# Reading a nanobody interface on dUTP diphosphatase, change by change

## The starting design and how it sits

The target is dUTP diphosphatase, the enzyme that breaks down dUTP and so helps keep uracil out of DNA. The binder is a nanobody. Every structure and every binding effect described here is inferred by computation; none has been observed in an experiment.

Target sequence: MKIRGFELVSKEEFAKVNTDVNYEELELPKRATKFAAGYDIKSTLNFKLEPGEDIVIPTGFKAYMQPGEMLSLYPRSGMGFKYQIQLANTVGIGDGDYYNCESNEGHYFIKLVNRGSKVWEVKVGDGIGQAIFMPILLADGDDFDMGEERMGGFGSTDKAKK

Starting design: QVQLQESGGGLVQAGGSLKLSCTASGLLSNTYLMGWFRQIARKKREFVASINRNTGSTNYLDSVKGRFIISRDDAKNTLYLQMNSLKPEDTAVYYCAALVLGDGSGGGEGDYYWGQGTQVTVSS

This is the structural model for those sequences.
Amino acid sequence: MKIRGFELVSKEEFAKVNTDVNYEELELPKRATKFAAGYDIKSTLNFKLEPGEDIVIPTGFKAYMQPGEMLSLYPRSGMGFKYQIQLANTVGIGDGDYYNCESNEGHYFIKLVNRGSKVWEVKVGDGIGQAIFMPILLADGDDFDMGEERMGGFGSTDKAKK
Amino acid sequence: QVQLQESGGGLVQAGGSLKLSCTASGLLSNTYLMGWFRQIARKKREFVASINRNTGSTNYLDSVKGRFIISRDDAKNTLYLQMNSLKPEDTAVYYCAALVLGDGSGGGEGDYYWGQGTQVTVSS
Repeated sequence: MKIRGFELVSKEEFAKVNTDVNYEELELPKRATKFAAGYDIKSTLNFKLEPGEDIVIPTGFKAYMQPGEMLSLYPRSGMGFKYQIQLANTVGIGDGDYYNCESNEGHYFIKLVNRGSKVWEVKVGDGIGQAIFMPILLADGDDFDMGEERMGGFGSTDKAKK
Repeated sequence: QVQLQESGGGLVQAGGSLKLSCTASGLLSNTYLMGWFRQIARKKREFVASINRNTGSTNYLDSVKGRFIISRDDAKNTLYLQMNSLKPEDTAVYYCAALVLGDGSGGGEGDYYWGQGTQVTVSS
């Protein structure tokens, strides 16, 4: 039984994007040490990121989790402290229903911005971020599509894109 | 809101050519990739071609490489698919698509926006 984890997207999904790694070389996020909080995300691209530039890196992975959980994405500390490399969104929020979504299987992308003064050089396999599974809490009355015996439902999903 | 409208479909004899167009409105700055997909009745949509919006890098389904050319005109917000040496197996509804990153719940996720499709029919 699957509880939470990472999987590769299909070869078909991966073929839609350009990377510097063969599909067979993709590595799933892993923790570096027994008590590390984050799962290290590895680059699929070789690049030099000049000050002020940004880059989007396809990761090749998707993530599954339980209801009431999320995948949270962060930079690694060395990226920030040494080079001032940041995620474009500050942090990433991965919803549980992104996994195996019809459009792209739940394929995660990392956008990084160099806000520092040094060139940041990355090779395939280098760490470009980290992921953490986290619980989420629902606000009062937020019982969307779960079926409530006393509170009623909040209606169907209204934001699905074709 | 992103809206995509395809045009240029039609009936053509095998060996012929067509050029599909897709006009975009409301296209977001966080659009990573645009592309073409096709669907034969009762089958899943099949990837045909893509172009990275920032780098211009392209990808193609193996069976269309060398025959189809994806391109874009950013001034007109238009995506093209030049289809050459058409074969009966290329008959399908062709969809324009845009992959937008970070729309909705946050960074890291992507979602496709789709046009309504245009029919391409290749007679033998």

Residues are numbered sequentially along each chain, not by an antibody scheme.

In the starting model, the binder's Tyr32 (CDR1) and Leu101 (CDR3) pack on the target's Val56 and Phe109, and Leu99 (CDR3) also meets Phe109. Binder Gly107 and Gly108 pair backbone to backbone with target Ile93 and Phe109. In CDR2, the side chains of Ser50 and Asn59 hydrogen-bond to the backbone of target Lys16, and Asn59 also bonds to target Asn18. Framework residues Phe37 and Phe47 lie against Lys16.

## The CDR3 loop

Problem. Binder Gly108 has no side chain and meets the target only through its backbone pairing with Phe109. What does valine in place of Gly108 do?

Solution. Predicted binding is stronger, and this becomes the working design. Val108 keeps the backbone pairing and adds packing on target Leu73, Gly92, Tyr108 and Phe109. The likely reason is the added apolar contact, though the whole pose also shifts.

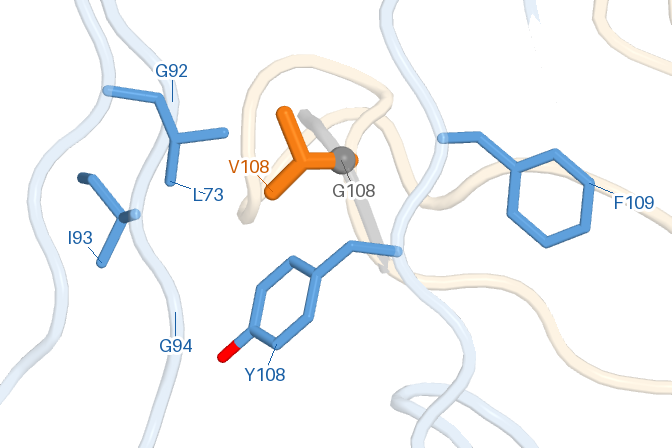
Valine (orange) in place of Gly108 (gray), with target residues including Leu73, Gly92, Tyr108 and Phe109 in blue. Only one of the repeated predictions is pictured each time, with dashes for its possible hydrogen bonds; a bond that most other predictions lack is treated as absent in the text.

Problem. Binder Tyr112 hydrogen-bonds through its backbone to target Ser103, and its ring packs on Asn104. What follows from tryptophan in place of Tyr112?

Solution. This design is superior by the score, and the change is kept. Trp112 holds the backbone bond but loses the steady contact with Asn104. Elsewhere, Thr58 gains a backbone bond to target Asn18. These contacts do not clearly explain the gain.

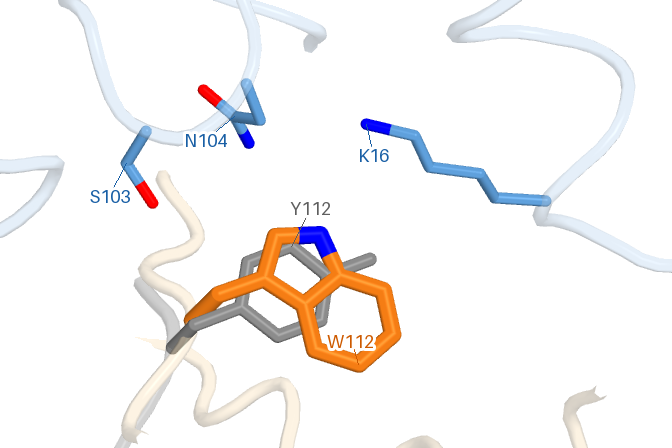
Tryptophan in place of Tyr112, near the target's Lys16, Ser103 and Asn104.

Problem. Binder Thr55 has no steady contact, Gly102 just grazes target Phe154, and Gly104 just grazes Ile93. What if aspartate replaces Thr55, aspartate replaces Gly102 and alanine replaces Gly104?

Solution. Computed binding is essentially level, so the working design stays as it was. Asp102 now packs on Phe154, but binder Val100 lets go of that same residue. Positions 55 and 104 make no more contact than before, which fits a small net effect.

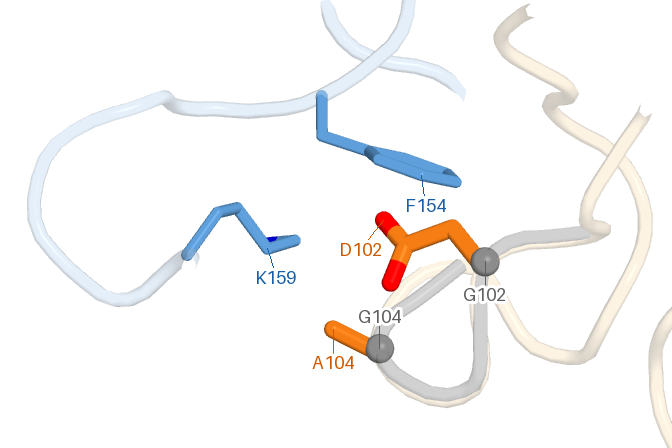
Aspartate in place of Gly102 and alanine in place of Gly104, near the target's Phe154 and Lys159.

Problem. The backbone of binder Gly110 hydrogen-bonds to target Tyr98 and Asn104. Is there room for tyrosine in place of Gly110?

Solution. The change is computed to be unfavorable and is dropped. Tyr110 keeps both backbone bonds and packs on target Phe109, but Leu101 loses its packing on Val56 and Phe109. The bulky new ring probably takes space that Leu101 was using.

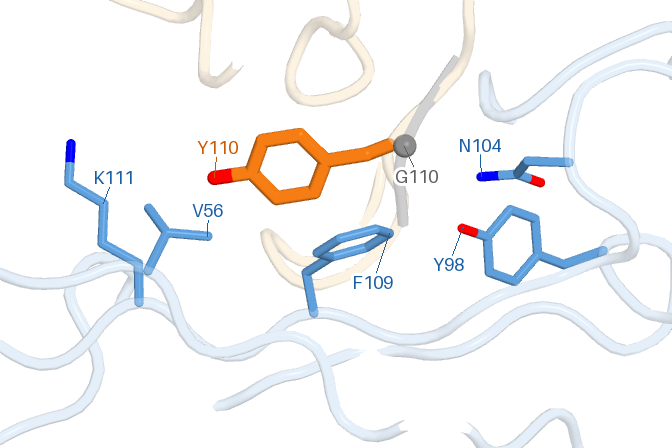
Tyrosine in place of Gly110, with the target's Val56, Tyr98, Asn104, Phe109 and Lys111.

Problem. Binder Leu99 packs on the ring of target Phe109. How does aspartate in place of Leu99 fare there?

Solution. Computed binding goes down sharply, and Leu99 stays. Asp99 hardly meets Phe109. A charged side chain is a poor partner for an aromatic ring, which is the likely reason; new packing by Tyr32 on target Val17 and Pro58 does not make up for it.

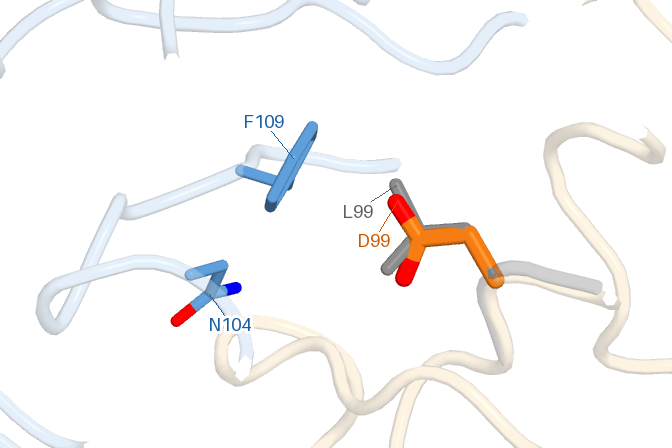
Aspartate in place of Leu99, near the target's Asn104 and Phe109.

## CDR1, CDR2 and the outer end of CDR3

Problem. Binder Leu28 has no steady contact, Asn54 only brushes target Asp54, and Gly102 only brushes Phe154. What do threonine in place of Leu28, arginine in place of Asn54 and aspartate in place of Gly102 do together?

Solution. Predicted binding is stronger, and all three changes enter the working design. Arg54 forms a salt bridge with target Glu53, hydrogen-bonds to the backbone of Asp54 and packs on Ile55. Ser29 and Asn30 also gain hydrogen bonds to Lys111. Thr28 and Asp102 make no steady contact, so opposite charges at Arg54 are the likeliest reason, but the three are not separated.

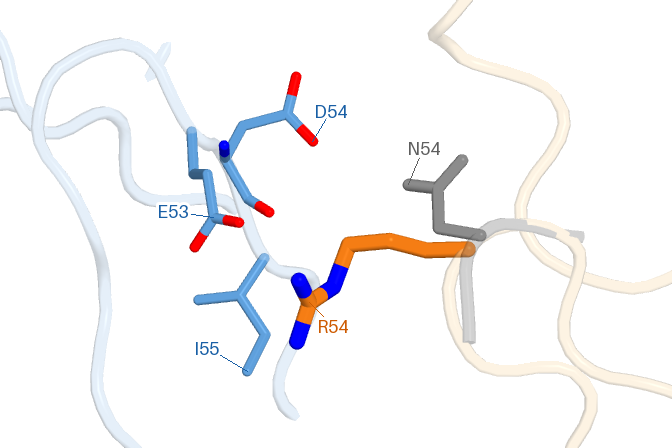
Arginine in place of Asn54, near the target's Glu53, Asp54 and Ile55.

Problem. Binder Tyr113, near the end of CDR3, has no steady contact in the working design. Does valine in place of Tyr113 matter?

Solution. By the score the two are about even, and Tyr113 is retained. Val113 has no steady contact either, so a small effect is unsurprising.

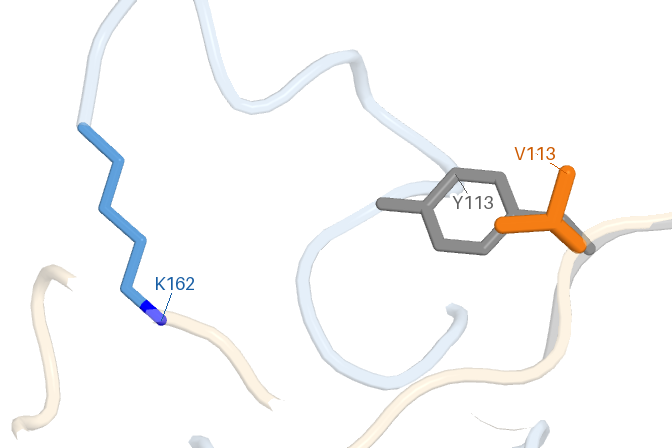
Valine in place of Tyr113, near the target's Lys162.

Problem. Binder Tyr32 packs on target Val56 and Phe109, Thr58 makes a backbone bond to Asn18, and Leu101 packs on Val56, Phe109 and Lys111. What if tryptophan replaces Tyr32, aspartate replaces Thr58 and asparagine replaces Leu101?

Solution. This design is inferior by the score, and none of it is kept. Trp32 reaches further, adding Val17 and Pro58, but Asp58 loses its backbone bond and Asn101 loses its firm packing. A polar side chain at 101 suits this apolar patch poorly, which may contribute; the combination hides each share.

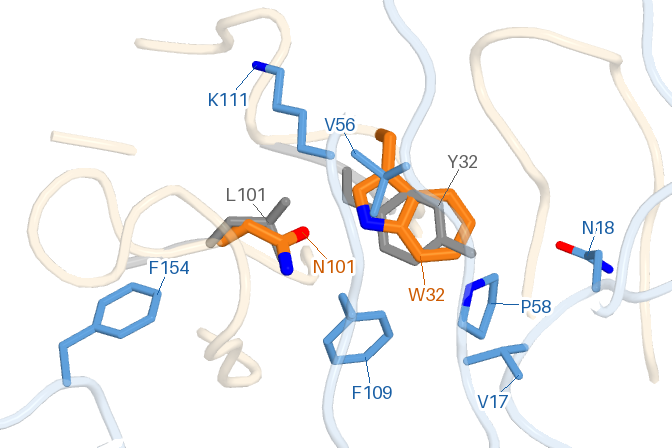
Tryptophan in place of Tyr32 and asparagine in place of Leu101, with target residues including Val17, Val56, Pro58 and Phe109.

## Back to CDR3, and the edge of CDR2

Problem. Binder Asn52 brushes target Asn18, Asp103 makes a backbone bond to Asn89, and Val108 packs on Leu73, Gly92 and Tyr108 while pairing with Phe109. What do aspartate in place of Asn52, glutamate in place of Asp103 and alanine in place of Val108 do?

Solution. Computed binding barely moves, and the working design stands. Ala108 keeps its backbone pairing and loses only Leu73. Glu103 gives up its steady bond, as does Thr58 nearby in CDR2. Why these losses cost so little is not clear from the contacts.

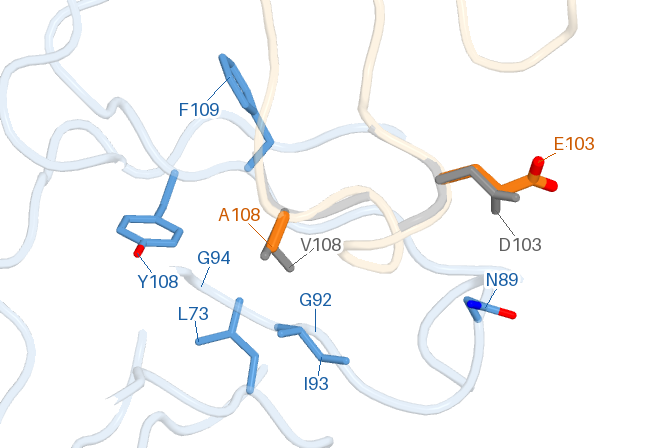
Alanine in place of Val108 and glutamate in place of Asp103, with target residues including Leu73, Asn89, Gly92 and Phe109.

Problem. The side chain of binder Asn59 hydrogen-bonds to target Asn18 and to the backbone of Val17. Does glutamine in place of Asn59 serve as well?

Solution. Predicted binding is much the same, and Asn59 remains. Gln59 keeps the bond to Asn18, swaps its backbone partner from Val17 to Ala15, and packs on Lys16, Val17 and Asn18. Both side chains end in an amide, which probably explains the similarity.

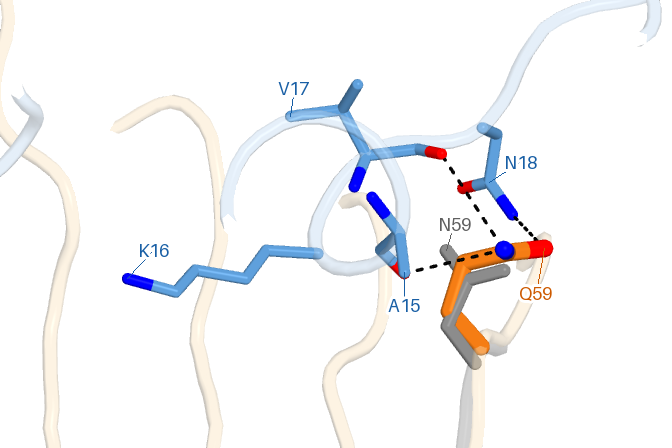
Glutamine in place of Asn59, near the target's Ala15, Lys16, Val17 and Asn18.

Problem. Binder Tyr113 still lacks a steady partner. Does tryptophan in place of Tyr113 find one?

Solution. It does, yet the score is practically unchanged and Tyr113 stays. Trp113 packs on target Phe154, Gly155 and Ser156. The contacts do not show why this extra packing brings no clear gain.

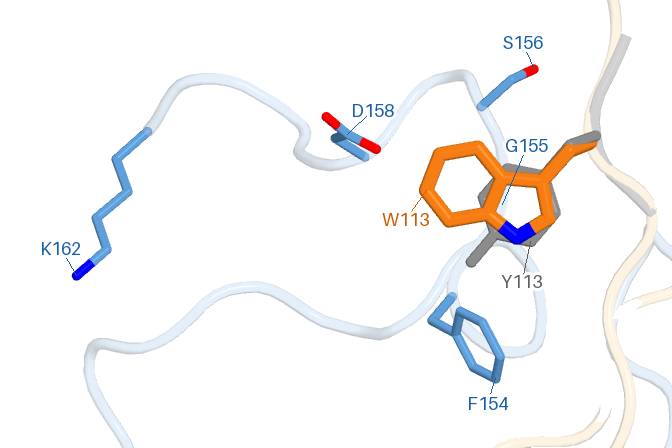
Tryptophan in place of Tyr113, with target residues including Phe154, Gly155 and Ser156.

## CDR1 beside the apolar patch

Problem. Binder Leu33 packs on target Val17, Thr58 makes its backbone bond to Asn18, and Leu101 packs on Val56, Phe109 and Lys111. What if phenylalanine replaces Leu33, isoleucine replaces Thr58 and glutamine replaces Leu101?

Solution. Computed binding goes down, and the working design is unchanged. Phe33 gains Asn18, Val56 and Pro58, but Ile58 loses the backbone bond, Gln101 loses Lys111, and Tyr32 leaves Phe109. The lost contacts may outweigh the gains, with no single change to blame.

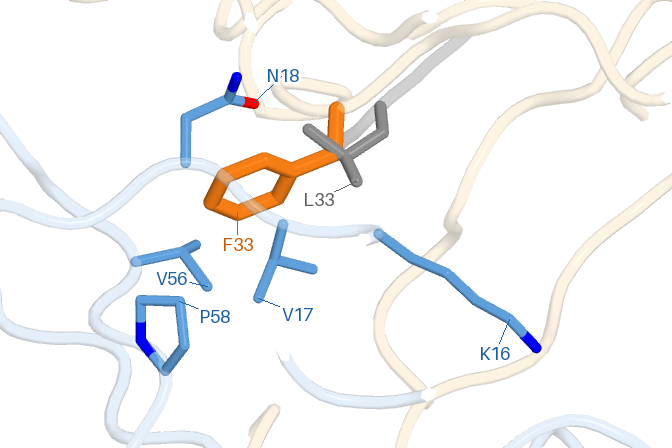
Phenylalanine in place of Leu33, near the target's Lys16, Val17, Asn18, Val56 and Pro58.

Problem. Binder Tyr32 packs on target Val56 and Phe109, Ser57 packs on Asn18, and Gly107 grazes Phe109. What do arginine in place of Tyr32, glycine in place of Ser57 and arginine in place of Gly107 bring?

Solution. The trio is computed to be strongly unfavorable and is set aside. Arg32 forms a salt bridge with target Asp54, and Arg107 forms one with Asp95. But the pose shifts, and position 32 loses Phe109. New charge pairs apparently cannot repay what is lost, though the individual effects stay tangled.

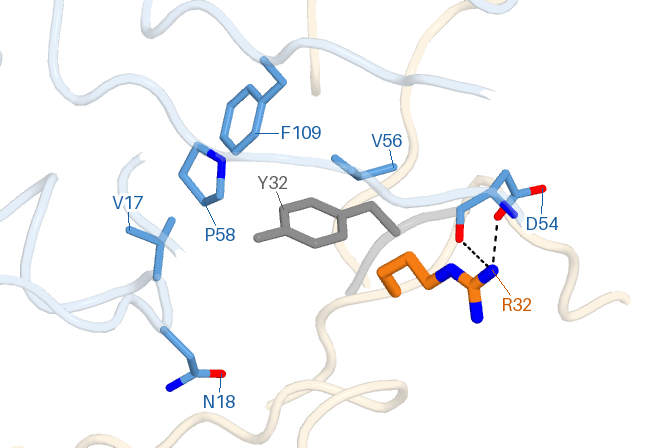
Arginine in place of Tyr32, with target residues including Asp54, Val56 and Phe109.

## The Lys111 contacts and the CDR3 backbone

Problem. Binder Ser29 bonds to target Lys111 through backbone and side chain, Asn30 also bonds to Lys111, and Ser105 pairs backbone to backbone with Ile93. What if glutamine replaces Ser29, aspartate replaces Asn30 and methionine replaces Ser105?

Solution. Predicted binding is weaker, and the three are left out. Asp30 gains a salt bridge with Lys111, but Gln29 keeps only its backbone bond and Met105 loses the pairing with Ile93. That lost pairing is one plausible cause, not an isolated one.

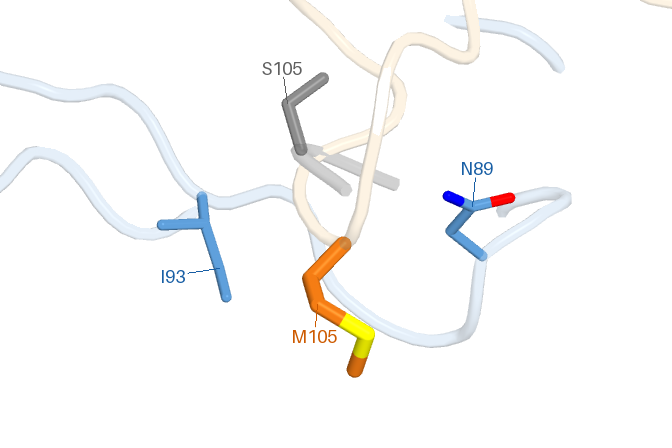
Methionine in place of Ser105, near the target's Asn89 and Ile93, with the old binder laid onto the new pose.

Problem. Binder Ser29 holds Lys111, Gly107 grazes Phe109, and the backbone of Gly110 bonds to Tyr98 and Asn104. What do arginine in place of Ser29, asparagine in place of Gly107 and proline in place of Gly110 do?

Solution. This design is far inferior by the score, and the working design holds. Arg29 trades Lys111 for a salt bridge with target Asp54, Asn107 finds nothing firm, and Pro110 loses Tyr98 while packing on Phe109. The pose shifts and Ser105 loses its pairing with Ile93, so the cause cannot be pinned to one change.

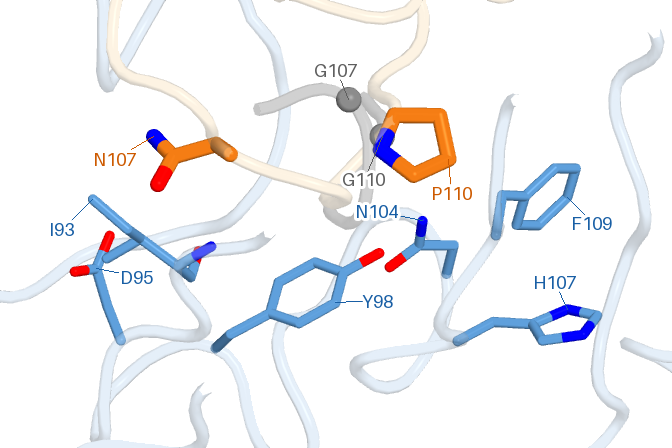
Proline in place of Gly110 and asparagine in place of Gly107, with target residues including Ile93, Asp95, Tyr98 and Asn104.

Problem. Binder Val108 packs on target Leu73, Gly92 and Tyr108 and pairs with the backbone of Phe109. What does alanine in place of Val108 do on its own?

Solution. The score hardly distinguishes the two, and Val108 stays. Ala108 loses Leu73 but keeps the other contacts, so a smaller apolar side chain seems to be enough here.

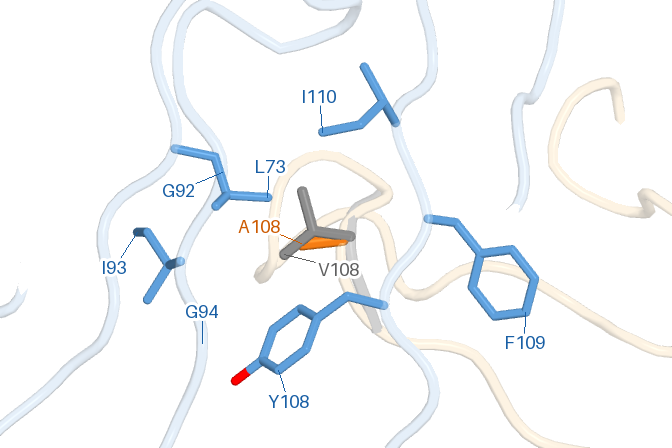
Alanine in place of Val108, with target residues including Leu73, Gly92, Tyr108 and Phe109.

Problem. Binder Leu33 packs on target Val17, Leu101 packs on Val56, Phe109 and Lys111, and Gly110 bonds to Tyr98 and Asn104. What if tyrosine replaces Leu33, serine replaces Leu101 and proline replaces Gly110?

Solution. Computed binding goes down, and the changes are rejected. Tyr33 gains hydrogen bonds to Asn18, and Pro110 keeps both backbone bonds, but Ser101 touches nothing steadily. Losing apolar packing at 101 is a likely part of the cost, though not a proven one.

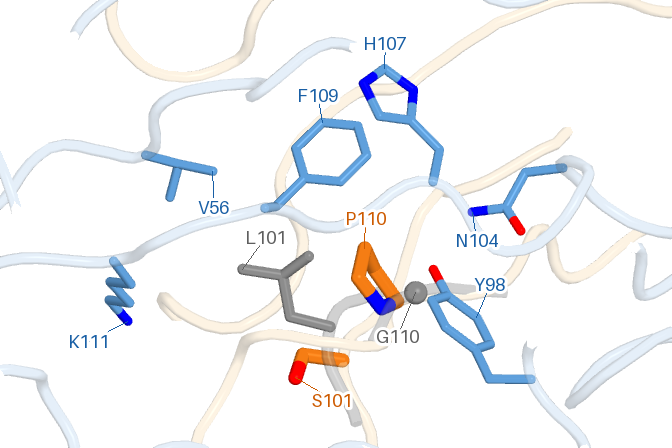
Proline in place of Gly110 and serine in place of Leu101, with target residues including Val56, Tyr98, Asn104 and Phe109.

## The best design

The best design carries Thr28, Arg54, Asp102, Val108 and Trp112, and its predicted binding is far stronger than that of the starting design.

Final design: QVQLQESGGGLVQAGGSLKLSCTASGLTSNTYLMGWFRQIARKKREFVASINRRTGSTNYLDSVKGRFIISRDDAKNTLYLQMNSLKPEDTAVYYCAALVLDDGSGGVEGDWYWGQGTQVTVSS

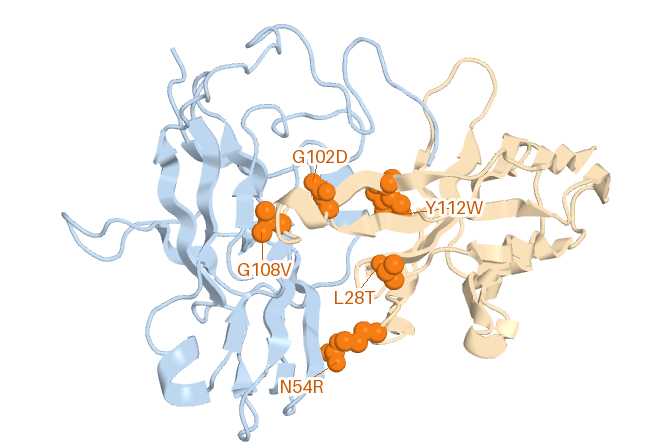
The whole final complex, target pale blue and binder pale orange, with the side chains that differ from the start as orange spheres.

## What this target wants from a binder

The predictions favor an apolar core against target Val56 and Phe109. Leucine at 99 has the clearest support, since aspartate alone is very costly there. Leucine at 101 and tyrosine at 32 also look worth keeping, but their replacements were only tried in combinations.

At 108, a small apolar side chain that preserves the backbone pairing with Phe109 is favored: valine improves on glycine, and alanine does about as well as valine. Glycine suits 110, where tyrosine alone is worse and proline appears only in weaker combinations. Glycine at 107 and serine at 105 are sensible to keep, with similar doubt.

Around the core, polar and charged groups have their place. Arginine at 54 suits target Glu53 and Asp54, though it arrived with two other changes. Serine at 29 and asparagine at 30 hold Lys111, and an amide at 59, short or long, serves Asn18. Tryptophan at 112 is favored over tyrosine for reasons the contacts leave open, while 113 tolerates very different side chains.

What to avoid, on these predictions, is charge against Phe109, bulk at 110, and trading the apolar core or backbone pairings for new salt bridges.